Student: I'm studying a minibinder of 87 residues aimed at a putative methyltransferase from Clostridium neonatale, perhaps just one domain of it. Target sequence: MYFDEEAAKWDTERRIKRAKILSDVISEKIDYTKGLTALEIGCGTGLISCNLIEKFNKIYCMDISKEMQQILLNKIKKFNISNIEVSEKDLIYSGRFYEKFDVVYSSMFFHHIDDIEYELKKIYKLLKTNGVVIIIDLDKDDGRFHAEEKRLSWT
And the starting design: MSEDSLRGKIKIFIMTKDGIHSIQVGVELDDDDDGKLTIKSLTIYFEDKDGNIKELLRLESDDDDEEEEKKMRETMLEAIKYYLNRR
How does it sit?

Tutor: Strand 1 of the binder lines up beside a target strand, with the backbones of K9, K11, F13 and M15 hydrogen-bonding to target residues between V133 and D139. Its I10 meets the target's L120 and V133, F13 meets K29, I134 and I136, and M15 meets I21, I136 and L138. Helix 1 adds L77 against the target's I116, I80 and L84 against F110, and a salt bridge from R73 to E117. Everything said here about structure or binding is a computed prediction, not a measurement.

Student: Start with L6F on strand 1 and L77A on helix 1. True or false: this mutant is predicted to bind less well than the parent.

Tutor: True; it is predicted to bind less well, so the parent stays. In the parent, L6's backbone hydrogen-bonds to the target's Y124, and L77 covers I116. The model finds no trustworthy arrangement for the mutant, so its new contacts are unknown. Alanine may simply be too small to cover I116, but the two replacements aren't separated.

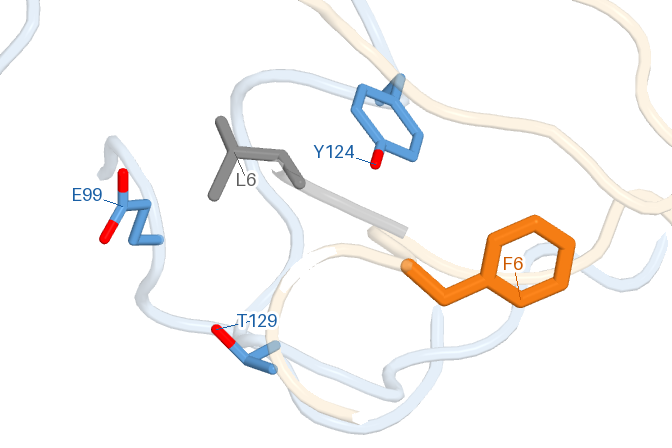
L6F laid onto the earlier design's pose, near the target's E99, Y124 and T129, with the old side chain gray, the new one orange and target residues blue. In every panel, a dashed line is a polar contact in that particular model; the description keeps to bonds found in a majority of the models.

Student: Next, D34V in a loop and L84V on helix 1. Does the mutant retain, exceed or fall short of the parent's predicted binding?

Tutor: It falls short, and the parent is unchanged. D34's backbone hydrogen-bonds to the target's K121, while L84 rests against F110 and D137. Again the mutant has no reliable pose to read. One possible reason is that valine removes a negative charge near the positive K121.

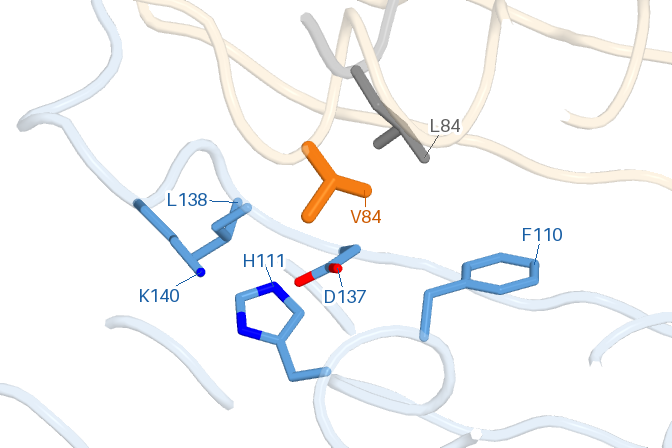
L84V near the target's F110, H111, D137, L138 and K140.

Student: Now M15L on strand 1 with K17A in the loop after it. Does this pair improve predicted binding?

Tutor: Yes, and both replacements carry forward into a new parent. L15 keeps the backbone bonds to the target's D137 and D139 and still lies against I136 and L138, though it gives up I21. K17 had leaned on F145; A17 has only a slight contact with D142. Leucine suits this greasy stretch, but the contacts shrink overall, so they don't explain the gain.

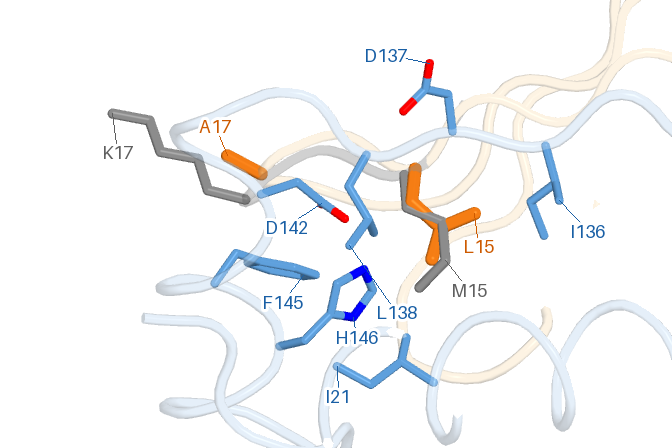
M15L and K17A near the target's I21, I136, D137, L138, D142, F145 and H146.

Student: Two helix 1 positions next: I80R and L84A. True or false: the mutant is predicted to match the parent.

Tutor: False; it is predicted to bind less well, and neither replacement is kept. R80 touches the target's F110 and I116, where I80 touched F110 alone. A84 has no steady contact, whereas L84 reached F110 and D137. The binder also shifts, and L77 leaves I116. Alanine is probably too short to reach the target here.

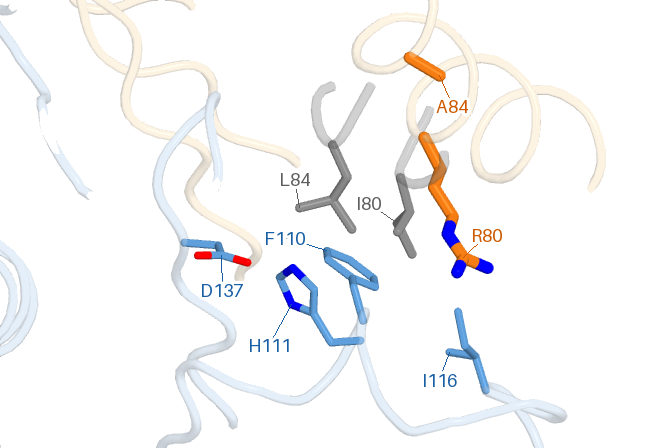
I80R and L84A near the target's F110, H111, I116 and D137.

Student: L6F returns, this time with G35R in the loop beside D34. How does its predicted binding compare with the parent's?

Tutor: It falls far short, so the parent stands. Before the change, G35's backbone hydrogen-bonds to the target's K121, and L6's to Y124. The mutant's pose can't be trusted. Arginine would bring positive charge towards the lysines K121 and K125, which plausibly hurts, though L6F may contribute too.

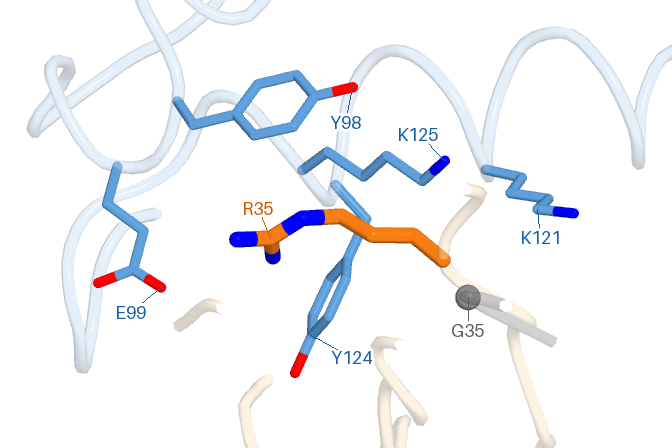
G35R laid onto the earlier design's pose, near the target's Y98, E99, K121, Y124 and K125.

Student: Three at once: I10R on strand 1, A17S in the loop and I80L on the helix. Does that improve predicted binding?

Tutor: No, it is predicted to make binding worse, and the parent stays. I10 sits against the target's L120 and V133; R10 moves to Y124 and L127. S17 makes no steady contact, and L80 swaps F110 for I116. The strand's pairing changes as well: K11 loses its backbone bond to I135 and gains one to G131. A charged side chain probably suits the greasy L120 and V133 poorly.

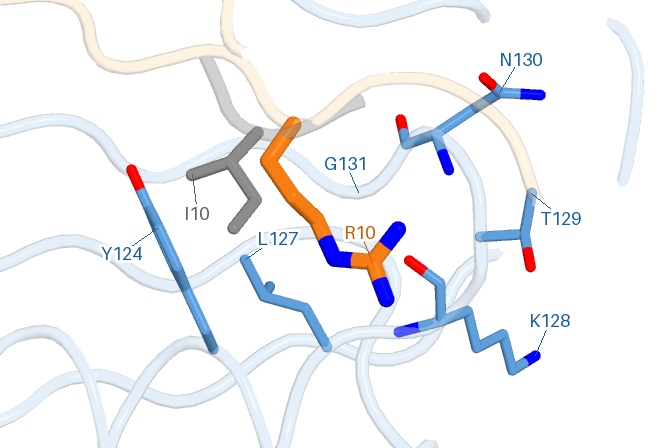
I10R with the old binder laid onto the new pose, near the target's Y124, L127, K128, T129, N130 and G131.

Student: Position 10 again, as I10L, with D18E in the loop and L84K on the helix. True or false: this mutant is predicted to bind less well.

Tutor: False; it is predicted to bind better, and all three replacements join the parent. L10 keeps the target's L120 and V133, adds I135, and gains a backbone hydrogen bond to Y124. Position 18 has no steady contact before or after. K84 still touches F110 but no longer D137. The fuller greasy contact of L10 may help, although the pose shifts and no replacement is tested alone.

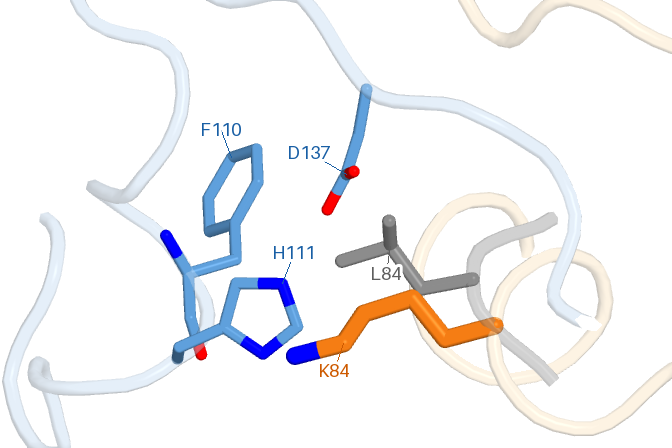
L84K near the target's F110, H111 and D137.

Student: What about K11T on strand 1 with A17Q in the loop: does it retain, exceed or fall short of the parent's predicted binding?

Tutor: It falls far short, and the parent is unchanged. T11 keeps the backbone bonds to the target's V133 and I135 but loses K11's side-chain contact with V132. Q17, like A17, only grazes R144. Elsewhere, L37 lets go of K121. Threonine's shorter side chain may be part of the problem.

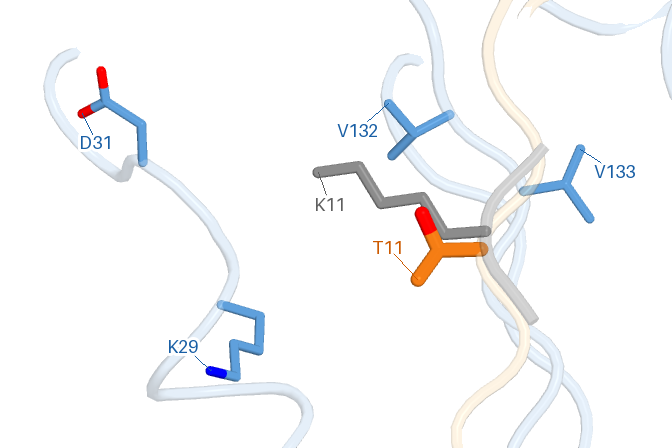
K11T near the target's K29, D31, V132 and V133.

Student: Now F13S and L15R, both on strand 1. Do they improve predicted binding?

Tutor: No, they are predicted to make it much worse, so neither is kept. F13 spans the target's K29, I134 and I136; S13 touches only I136. L15 meets V25, I136 and L138; R15 keeps only L138. The backbone bonds survive at both positions, which suggests that pairing alone isn't enough and that this greasy surface needs greasy side chains.

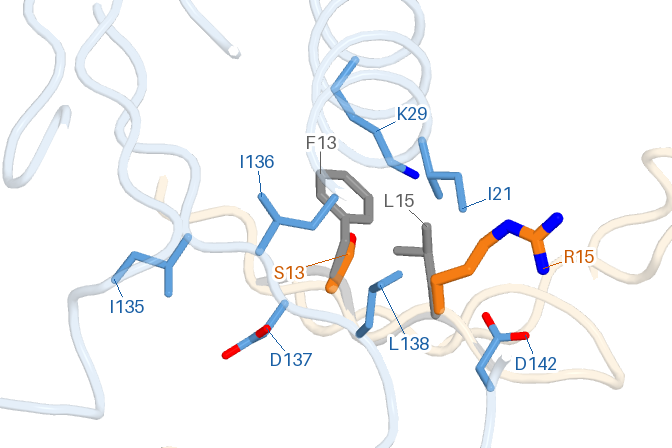
F13S and L15R near the target's I21, K29, I135, I136, D137, L138 and D142.

Student: L6I and I12F, also on strand 1. True or false: the mutant is predicted to bind as well as the parent.

Tutor: False; it is predicted to bind far less well, and the parent stays. L6 now rests on the target's T129, and I6 turns to K125 instead. F12 touches F110 and I135, just as I12 does. Nearby, L10 trades I135 for Y124. These modest changes don't account for so large a drop.

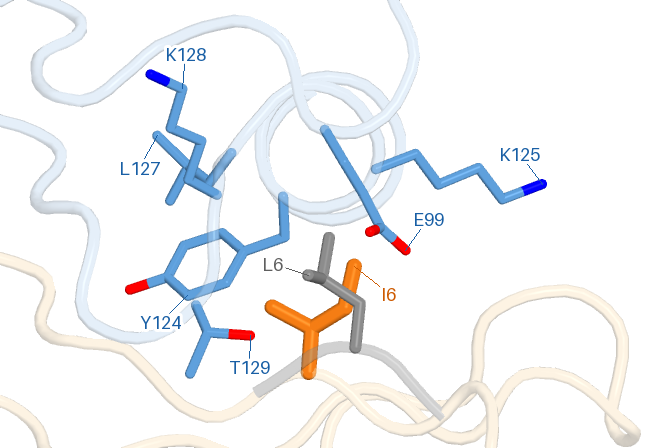
L6I near the target's E99, Y124, K125, L127, K128 and T129.

Student: The same two positions, as L6W and I12V. Where does this mutant land against the parent?

Tutor: Far short of it in predicted binding, so it is dropped. W6 makes only faint contact with the target's T129 and N130. V12 holds F110 but loses I135, perhaps because valine is smaller. R87 gains a salt bridge to D137, while L29 loses Y124.

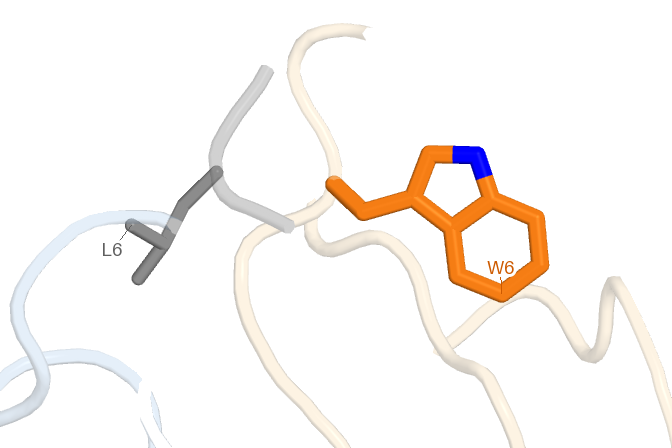
L6W with the old binder laid onto the new pose; no target residue is close enough to be drawn.

Student: R7K on strand 1 and A17E in the loop. Does this improve predicted binding?

Tutor: Yes, and both replacements enter the parent. K7 keeps the backbone pairing with the target's N130. E17 gains a backbone hydrogen bond to D142 and settles against R144, and R73 now lies against E117. E17's negative charge probably suits R144, though it also sits near the negative D142. The two replacements aren't separated.

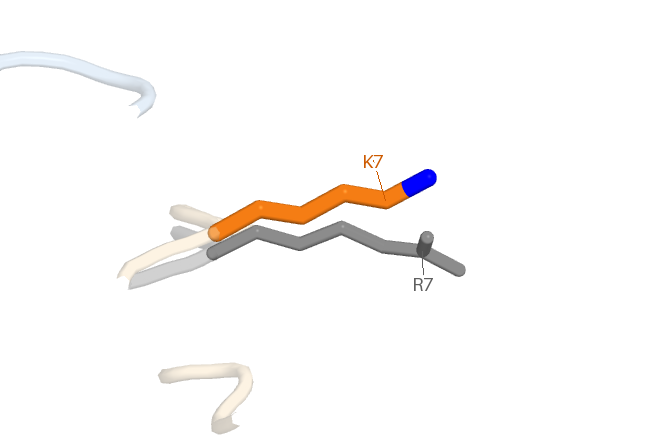
R7K on strand 1; no target residue is close enough to be drawn.

Student: K11I and F13I next. True or false: this mutant is predicted to outdo the parent.

Tutor: False; it is predicted to bind less well, and the parent stays. I11 repeats K11's contacts with the target's V132, V133 and I135. I13 gains V25 but loses I134. Farther off, D34's bond to K121 and E47's salt bridge to K29 disappear. Isoleucine lacks phenylalanine's broad ring, which may matter at 13.

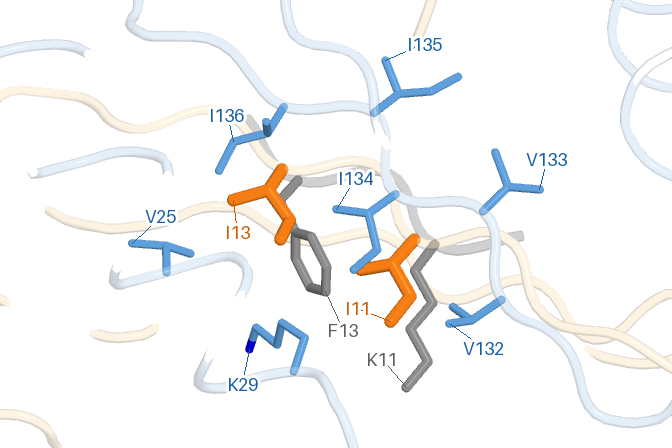
K11I and F13I near the target's V25, K29, V132, V133, I134, I135 and I136.

Student: K11I again, now with I12L. Does it retain, exceed or fall short?

Tutor: It falls short in predicted binding, and nothing carries forward. Both new side chains keep the old contacts: I11 with the target's V132, V133 and I135, L12 with F110 and I135. The listed losses are elsewhere, L6 from T129 and K9's backbone bond to Y124. Why they follow isn't clear from the contacts.

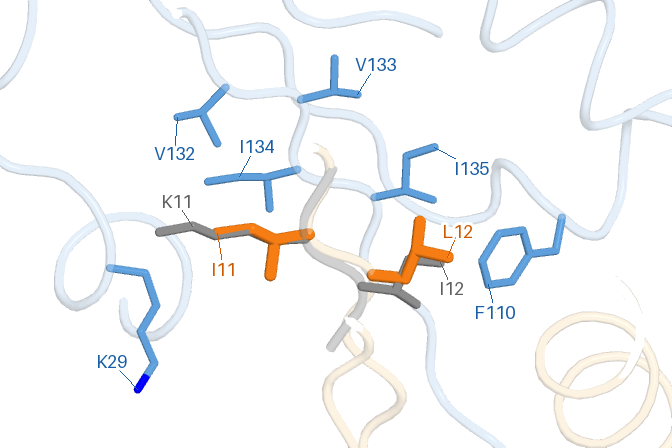
K11I and I12L near the target's K29, F110, V132, V133, I134 and I135.

Student: Last, L6M and L15M on strand 1 with L29Y on strand 2. Does this trio improve predicted binding?

Tutor: No, it is predicted to make binding much worse, and the parent stands. L6 touches the target's L127 and T129, L15 touches V25, I136, L138 and R144, and L29 touches Y124 and K125. The mutant yields no dependable pose, so the contacts can't say which replacement hurts.

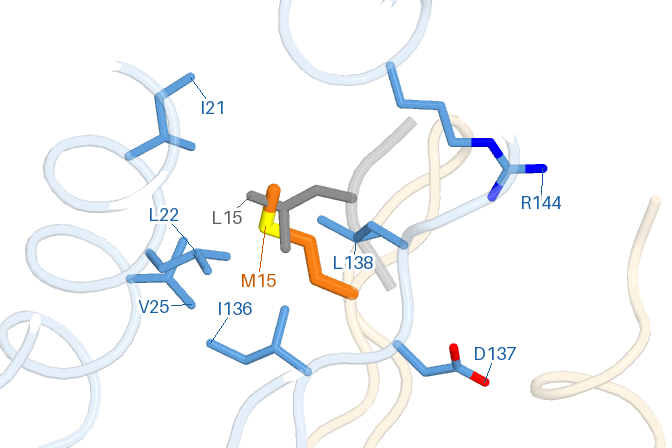
L15M near the target's I21, L22, V25, I136, D137, L138 and R144.

Student: So which design finishes on top?

Tutor: The parent from R7K and A17E. Against the start it carries R7K, I10L, M15L, K17E, D18E and L84K, and it is predicted to bind far better. Final design: MSEDSLKGKLKIFILTEEGIHSIQVGVELDDDDDGKLTIKSLTIYFEDKDGNIKELLRLESDDDDEEEEKKMRETMLEAIKYYKNRR

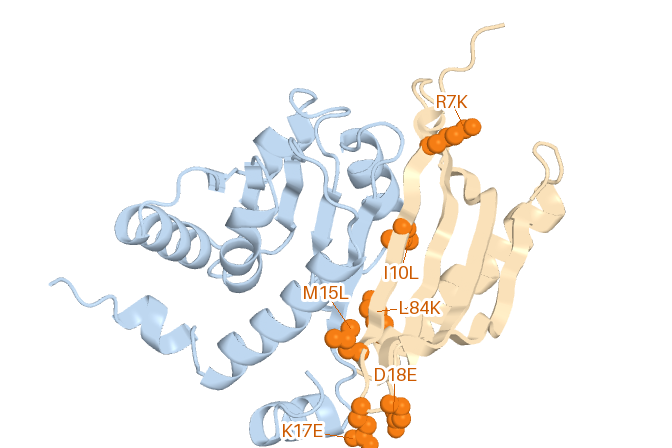
The whole final complex, target pale blue and binder pale orange, with the side chains that differ from the start as orange spheres.

Student: What, then, does this target want from a binder?

Tutor: The predictions favor a strand paired with the target's backbone from N130 to D139, carrying greasy side chains. At 10, leucine does well against L120, V133 and I135, while arginine appears in a weaker mutant. At 13, phenylalanine is favored over serine or isoleucine, and at 15, leucine over arginine. Methionine at 15 also looks weaker, but always alongside other changes.

Keep L6, K11 and I12: every replacement tried there falls in a weaker mutant, though never alone, and the contacts often don't say why. On the helix, keep I80 facing F110 and I116, and L77 near I116. Position 84 accepts lysine, which still reaches F110, whereas valine and alanine come with losses. At 17, glutamate near R144 looks useful, but its partner R7K shares the credit. In the loop facing K121, the predictions favor leaving D34 and G35 alone, and avoiding added positive charge there seems prudent.